Mutating a nanobody against an HPt domain protein from Paracoccaceae

Target sequence: MNQNPLFDDDAASVARDFDQTILSGILDIGDDAMRRDLCAQLLSDFRRMTAGLDESEPVMVSKIAHEIKGLASTIGAQRLAALAQTLHHSAEQVSAGALAVLVLSVSQEMDRVVSVLEAAERASLRP

Starting nanobody sequence: QVQLQESGGGLVQAGGSLRLSCAASGGTPRIFTMAWFRQAPGKAREFAAGILVLLGGTDYEDSVKGRFTISRDNAKNTMYLQMNSLKPEDTAVYYCAAATRLLAGFFSEPGKYDYWGKGTQVTVSS

The predicted pose of the binder on its target:
Amino acid sequence: MNQNPLFDDDAASVARDFDQTILSGILDIGDDAMRRDLCAQLLSDFRRMTAGLDESEPVMVSKIAHEIKGLASTIGAQRLAALAQTLHHSAEQVSAGALAVLVLSVSQEMDRVVSVLEAAERASLRP
Amino acid sequence: QVQLQESGGGLVQAGGSLRLSCAASGGTPRIFTMAWFRQAPGKAREFAAGILVLLGGTDYEDSVKGRFTISRDNAKNTMYLQMNSLKPEDTAVYYCAAATRLLAGFFSEPGKYDYWGKGTQVTVSS
């Protein structure tokens, strides 16, 4: 693990935000067509879930957050998984203002995950 | 259009084993989740086991853990359910299900599956 000053933030960010072993394994799976199809499906699912959070009542927000947590965990997006778990457990229990803050936090982290997947899709050049 | 065909069902004595197969054909859209559900007469359809196609993650209903093993042969586009130590309560029609979505964490929700087979009967006698 890189802990010197040049890499402390990078190492901590990777450890907090993504399980890089899981993410790298997913992005190297199969042949090029399989990886592109997997990335496309992941992007489709995350984009659908983002749209659902913006338009849903607390009960449905809780259900969508549960789905986000499951998928984020599977791909090693551990910060998103943690935020989604909090949203899942809290959505029906908090004020509308607190809910909006939690939804925003999850949506912002989903945007980061989508950006990582889009970049991986563009860079998916395997022999 | 994805089509699912189950096979391998039959009659077996308690304590015995069966292996179910589910062949997926049609090619598009690509399937990322597959599962086995089962339905005993007069009961609701219930989840037995699920698998993520490329990623390989699995989950099982508590009552079958340790006895059933789900697996997939990606080259043959076929999912398997190895059922050991069978009990009379395992008697049911077993259905193959598939989804385009990655259903990690909620394999057990039948409404999330896009494609279903017609089922294969498993009967476990005492």

The site on the target was mostly helical. Its hydrophobic residues included Ile26, Ile29, Met34, Leu38, Leu42 and Leu71, accompanied by Gly70, Thr74 and polar residues such as Asp37, Gln41, Asp45, Arg48, His66 and Glu67. The nanobody reached it with Arg30 and Phe32 of CDR1, Leu54 and Leu55 of CDR2, and Arg101, Leu102 and Phe106 of CDR3. Numbering runs sequentially along each chain and follows no antibody scheme. However plausible they seem, the structures and binding effects described here were computed, not measured. Every mutation was in the nanobody, and each mutant was built from, and compared with, the current lead.

The first mutant, Phe106Leu, was a better predicted binder and became the current lead. Both side chains packed against target Glu67, so no new partner explained the gain. A smaller aliphatic group may simply have fitted more comfortably beside this glutamate.

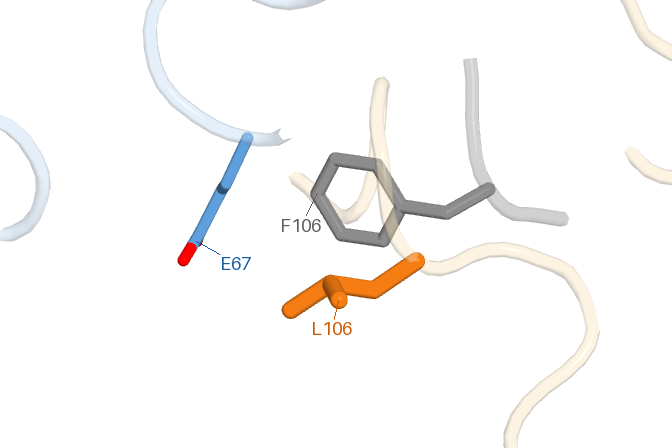
Phe106Leu beside target Glu67, with the old side chain gray, the new one orange and target residues blue. Each close-up shows one of several predicted models, with close polar atoms joined by dashes; some don't hold up in repeat predictions, and the text doesn't count them.

Leu55Trp with Leu106Pro was predicted to be severely damaging. Leu55 had rested on target Ile26, Leu38 and Thr74, and Leu106 on Glu67, but the mutant could not be placed reliably. Tryptophan may have been too bulky, or proline may have distorted CDR3.

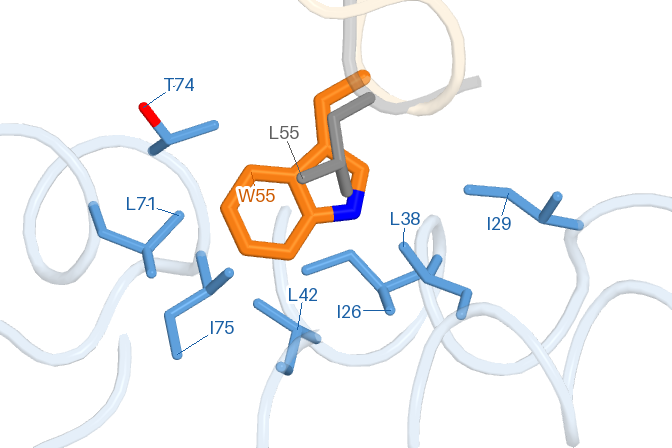
Leu55Trp laid onto the earlier pose, near target Ile26, Leu38 and Thr74.

With Thr100Pro, Leu102Phe, Leu106Val and Pro110Glu, the modelled interface improved, and all four were carried forward. Phe102 kept the leucine's contacts with target Leu38, Gln41, Leu42 and Leu71, and its backbone hydrogen bond to Asp45; the ring may have filled this largely hydrophobic patch better. Pro100 still grazed Gln41, Val106 still met Glu67, and position 110 stayed clear of the target. Nanobody Phe32 left Leu38, while Arg101 lost both a salt bridge to Glu67 and an unfavorable approach to Arg48. No single mutation could be credited.

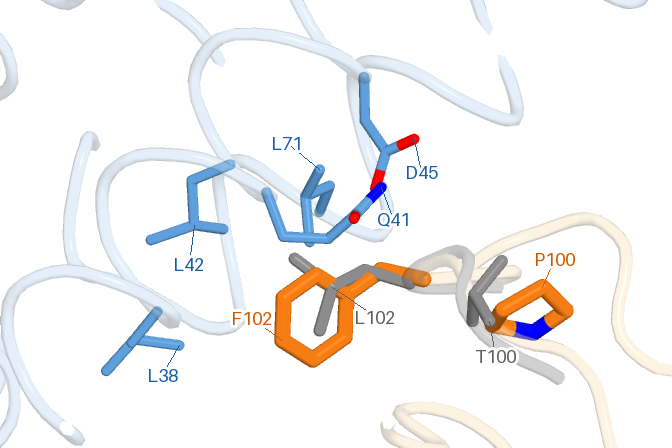
Leu102Phe and Thr100Pro with target Leu38, Gln41, Leu42, Asp45 and Leu71.

Leu55Phe weakened predicted binding. The ring retained target Ile26, Leu38 and Thr74 but lost Ile75, which the leucine reached in the current lead. Nanobody Lys112 also came near the like-charged target Arg48. Together with the tryptophan result, this suggested a spot better shaped for a branched side chain than an aromatic one.

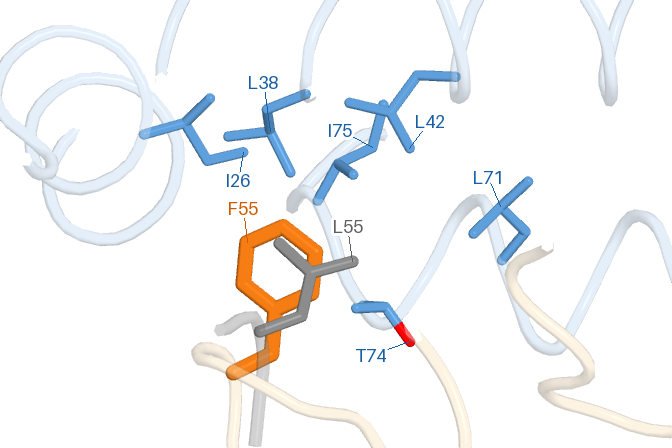
Leu55Phe among target Ile26, Leu38, Thr74 and Ile75.

The combination of Leu54Asn, Pro100Thr, Phe102Ala and Val106Phe was strongly disfavored by the calculation. Ala102 gave up the phenylalanine's hydrophobic packing, and Asn54 kept target Ile29 but lost Met34. The nanobody shifted, forming backbone hydrogen bonds from positions 100 and 102 to Gln41 and a salt bridge from Arg101 to Asp45. These polar gains apparently could not replace the lost packing.

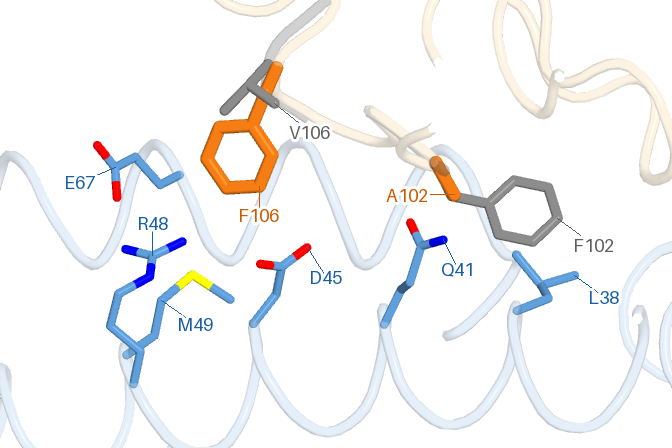
Phe102Ala and Val106Phe, with the old binder laid onto the new pose, near target Leu38, Gln41, Asp45 and Glu67.

Leu54Ile was predicted to be tolerated, with no clear gain, so the current lead stood. Isoleucine preserved the packing on target Ile29 and Met34 and added Leu38. Similar hydrophobic side chains seemed interchangeable here, and the extra contact brought no evident benefit.

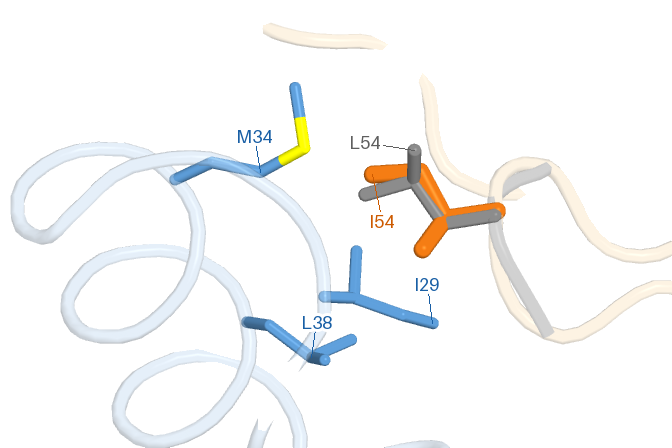
Leu54Ile with target Ile29, Met34 and Leu38.

Arg30Tyr, Leu55Phe, Phe102Tyr and Val106Tyr together gave a much poorer predicted binder, with no trustworthy pose. Tyr30 could not supply the arginine's salt bridge to target Asp37, Phe55 had already been disfavored alone, and Tyr102 added a hydroxyl to a ring that had lain among leucines. Any of these, or the added bulk at 106, could have contributed.

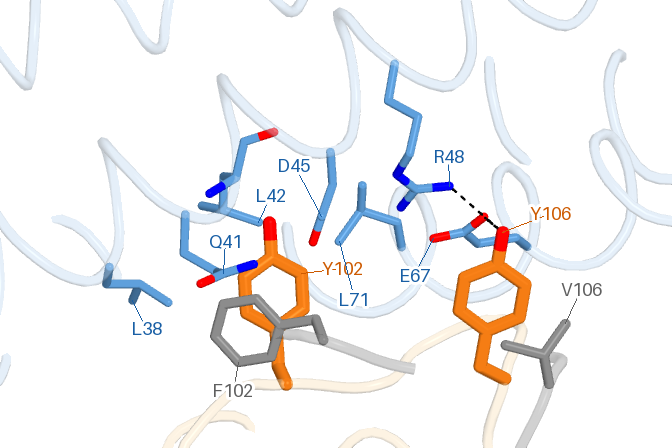
Phe102Tyr and Val106Tyr near target Leu38, Leu42, Glu67 and Leu71.

Gly111Glu left predicted binding essentially unchanged and was not kept. Neither residue touched the target consistently, so the new charge presumably faced solvent.

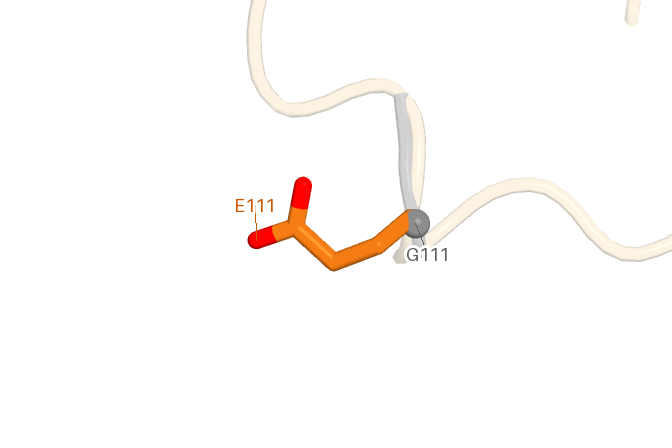
Gly111Glu, with no target residue close enough to be drawn.

After Arg30Ser and Ala104Gly, the modelled interface deteriorated sharply. Serine lost the salt bridge and packing with target Asp37. Ala104 had sat snugly on Gly70 and Leu71, which glycine only brushed. A target glycine leaves room that a methyl group can fill, so both losses were plausible causes, though they were not separated.

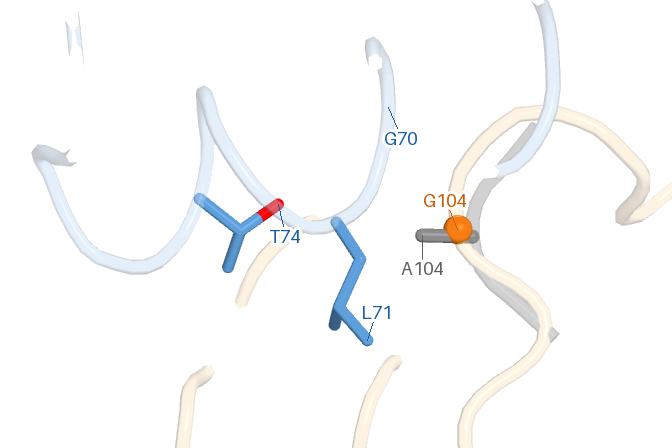
Ala104Gly against target Gly70, Leu71 and Thr74.

Predicted binding was far weaker with Phe102Leu, Val106Phe, Ser108Gly and Glu110Pro, a set that largely restored starting residues. Leu102 held on to target Gln41, Leu42 and Leu71 but lost Leu38 and the backbone hydrogen bond to Asp45. Phe106 still met Glu67, while positions 108 and 110 made no lasting contact. This fitted a preference for phenylalanine at 102 and a smaller residue at 106, although loop shape may also have mattered.

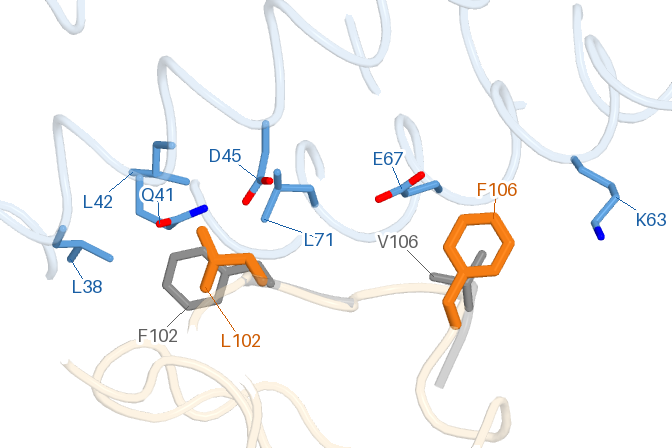
Phe102Leu and Val106Phe with target Leu38, Leu42, Asp45, Glu67 and Leu71.

The calculation heavily disfavored Phe32Tyr, Leu54Ile, Arg101Leu and Gly105Glu in combination, and the binding mode became uncertain. Ile54 had been tolerated alone, which pointed toward the others. Phe32 had packed on target Asp37 and Gln41, Arg101 had skimmed Gln41 and Asp45, and the Gly105 backbone had hydrogen-bonded to His66. Removing a positive charge and adding a negative one may have been costly near Asp45 and Glu67.

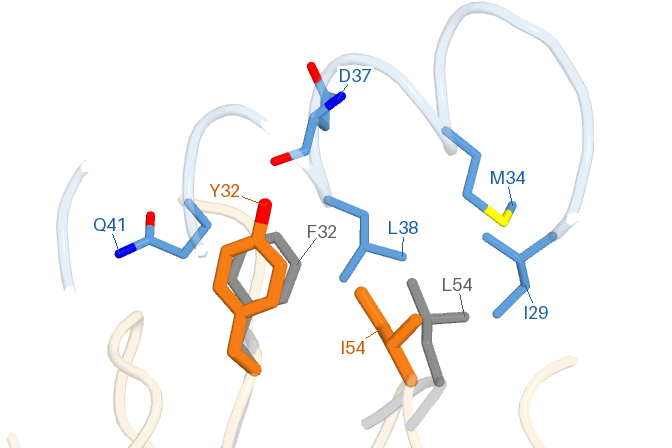
Phe32Tyr and Leu54Ile laid onto the earlier pose, near target Met34, Asp37, Leu38 and Gln41.

Gly57Asn with Gly105Asn was predicted to be advantageous and became the current lead. Asn105 hydrogen-bonded to the backbone of target His66 and packed on His66 and Gly70, as suits a short amide lying along a helix. Asn57 only grazed Thr74. Elsewhere, nanobody Pro100 gained a backbone hydrogen bond to Gln41, Arg101 approached Arg48 again, and Leu52 and Leu54 loosened from Thr74 and Ile29, respectively. The contacts made Asn105 the likelier contributor, but it was not tested alone.

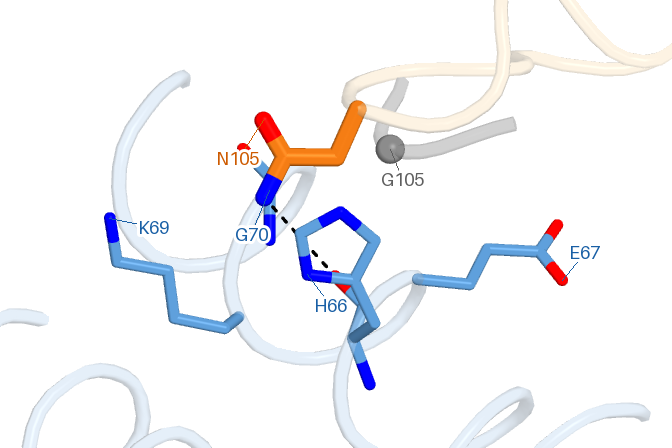
Gly105Asn beside target His66, Glu67, Lys69 and Gly70.

Phe32Leu made a far poorer predicted binder. Leucine still packed on target Gln41, so the direct contact did not explain the size of the loss. However, nanobody Arg30 stopped packing on Asp37, and Pro100 lost its hydrogen bond to Gln41. The ring may have been supporting the neighboring loops.

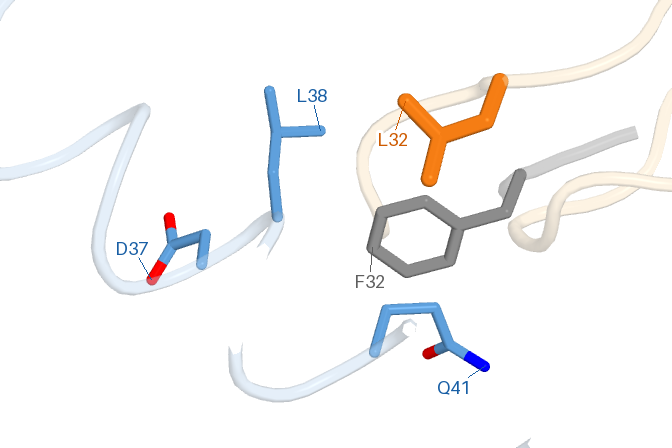
Phe32Leu with target Asp37, Leu38 and Gln41.

With Ala104Tyr and Val106Tyr, the modelled interface deteriorated. Tyr104 extended to target Leu42, Met49 and Thr74 and hydrogen-bonded to Asp45, while Tyr106 hydrogen-bonded to His66 and the Lys63 backbone. Yet nanobody Phe102 lost Leu71 and its bond to Asp45, and Pro100 lost its bond to Gln41. Tyr104 probably competed for the surface Phe102 had occupied, so the new contacts came at the expense of established ones.

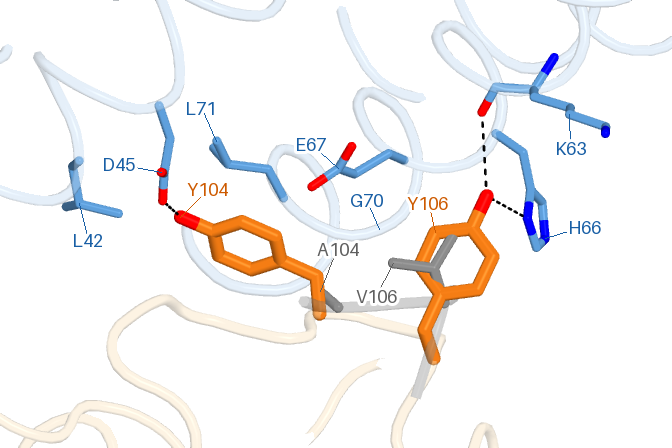
Ala104Tyr and Val106Tyr near target Leu42, Asp45, Lys63, His66 and Glu67.

Leu52Lys, Leu54Pro, Phe102Tyr and Asn105Lys were predicted to be highly damaging together, and no dependable pose emerged. The two leucines had touched the target only lightly, but a charge and a proline could have disturbed CDR2. Tyr102 again added a hydroxyl at a hydrophobic position, and Lys105 replaced the amide bonded to target His66. The cause remained unresolved.

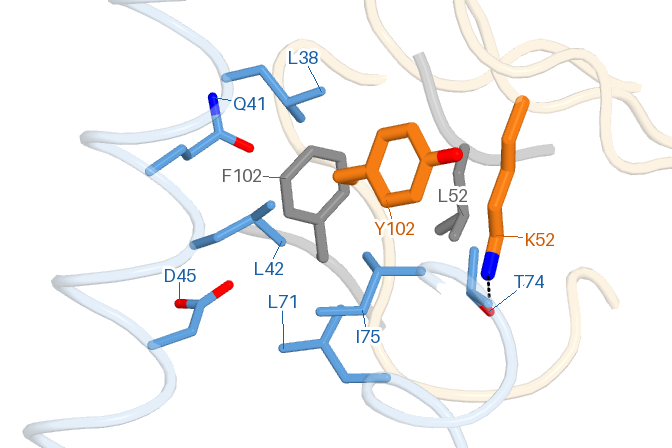
Phe102Tyr and Leu52Lys near target Leu38, Leu42, Leu71 and Thr74.

Leu54Gly, Asn57Gly, Asn105Gly and Val106Phe greatly weakened predicted binding. Gly105 kept a backbone hydrogen bond to target His66 but lost the packing on His66 and Gly70, and nanobody Pro100 lost its bond to Gln41. Positions 54 and 57 remained marginal contacts, while Phe106 added Lys63. Lost packing and floppier loops were both possible explanations.

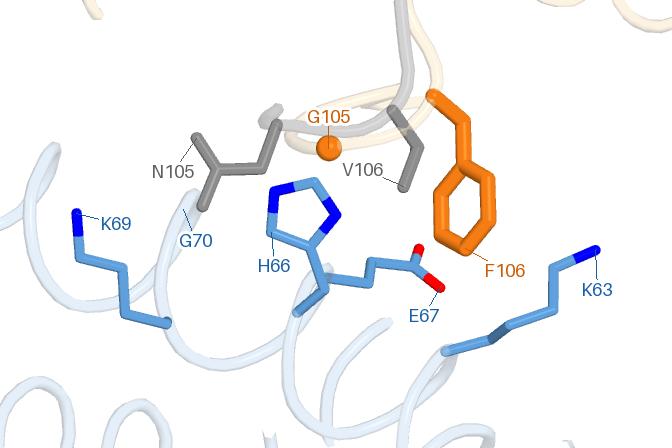
Asn105Gly and Val106Phe with target Lys63, His66, Glu67 and Gly70.

The best design was therefore the Gly57Asn and Gly105Asn mutant, which also carried Thr100Pro, Leu102Phe, Phe106Val and Pro110Glu relative to the start. It was a far better predicted binder than the starting nanobody, with a confidently modelled interface.

Final sequence: QVQLQESGGGLVQAGGSLRLSCAASGGTPRIFTMAWFRQAPGKAREFAAGILVLLGNTDYEDSVKGRFTISRDNAKNTMYLQMNSLKPEDTAVYYCAAAPRFLANVFSEEGKYDYWGKGTQVTVSS

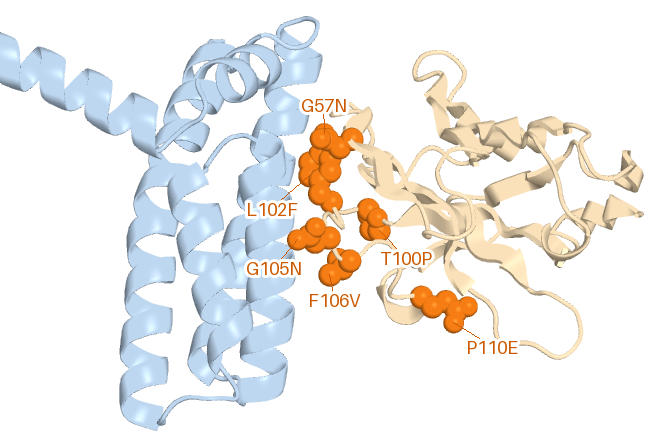
The final complex, with the target pale blue, the nanobody pale orange and side chains that differ from the start shown as orange spheres.

For this target, the predictions favored a hydrophobic center: nanobody Phe102 on target Leu38, Leu42 and Leu71, Leu55 on Ile26, Leu38 and Thr74, and a small Ala104 on Gly70 and Leu71. Around it they favored Phe32 on Gln41, Asn105 along His66, and a compact aliphatic residue at 106 beside Glu67. The best design also had salt bridges from nanobody Arg30 to Asp37 and from Lys112 to Glu67. Position 54 accepted isoleucine, and 111 accepted glutamate. The clearest things to avoid, each tested alone, were leucine at 32 and phenylalanine at 55 or 106. Evidence from combined mutations argued more tentatively against removing Arg30, shrinking or hydroxylating Phe102, and putting glycine or tyrosine at 104.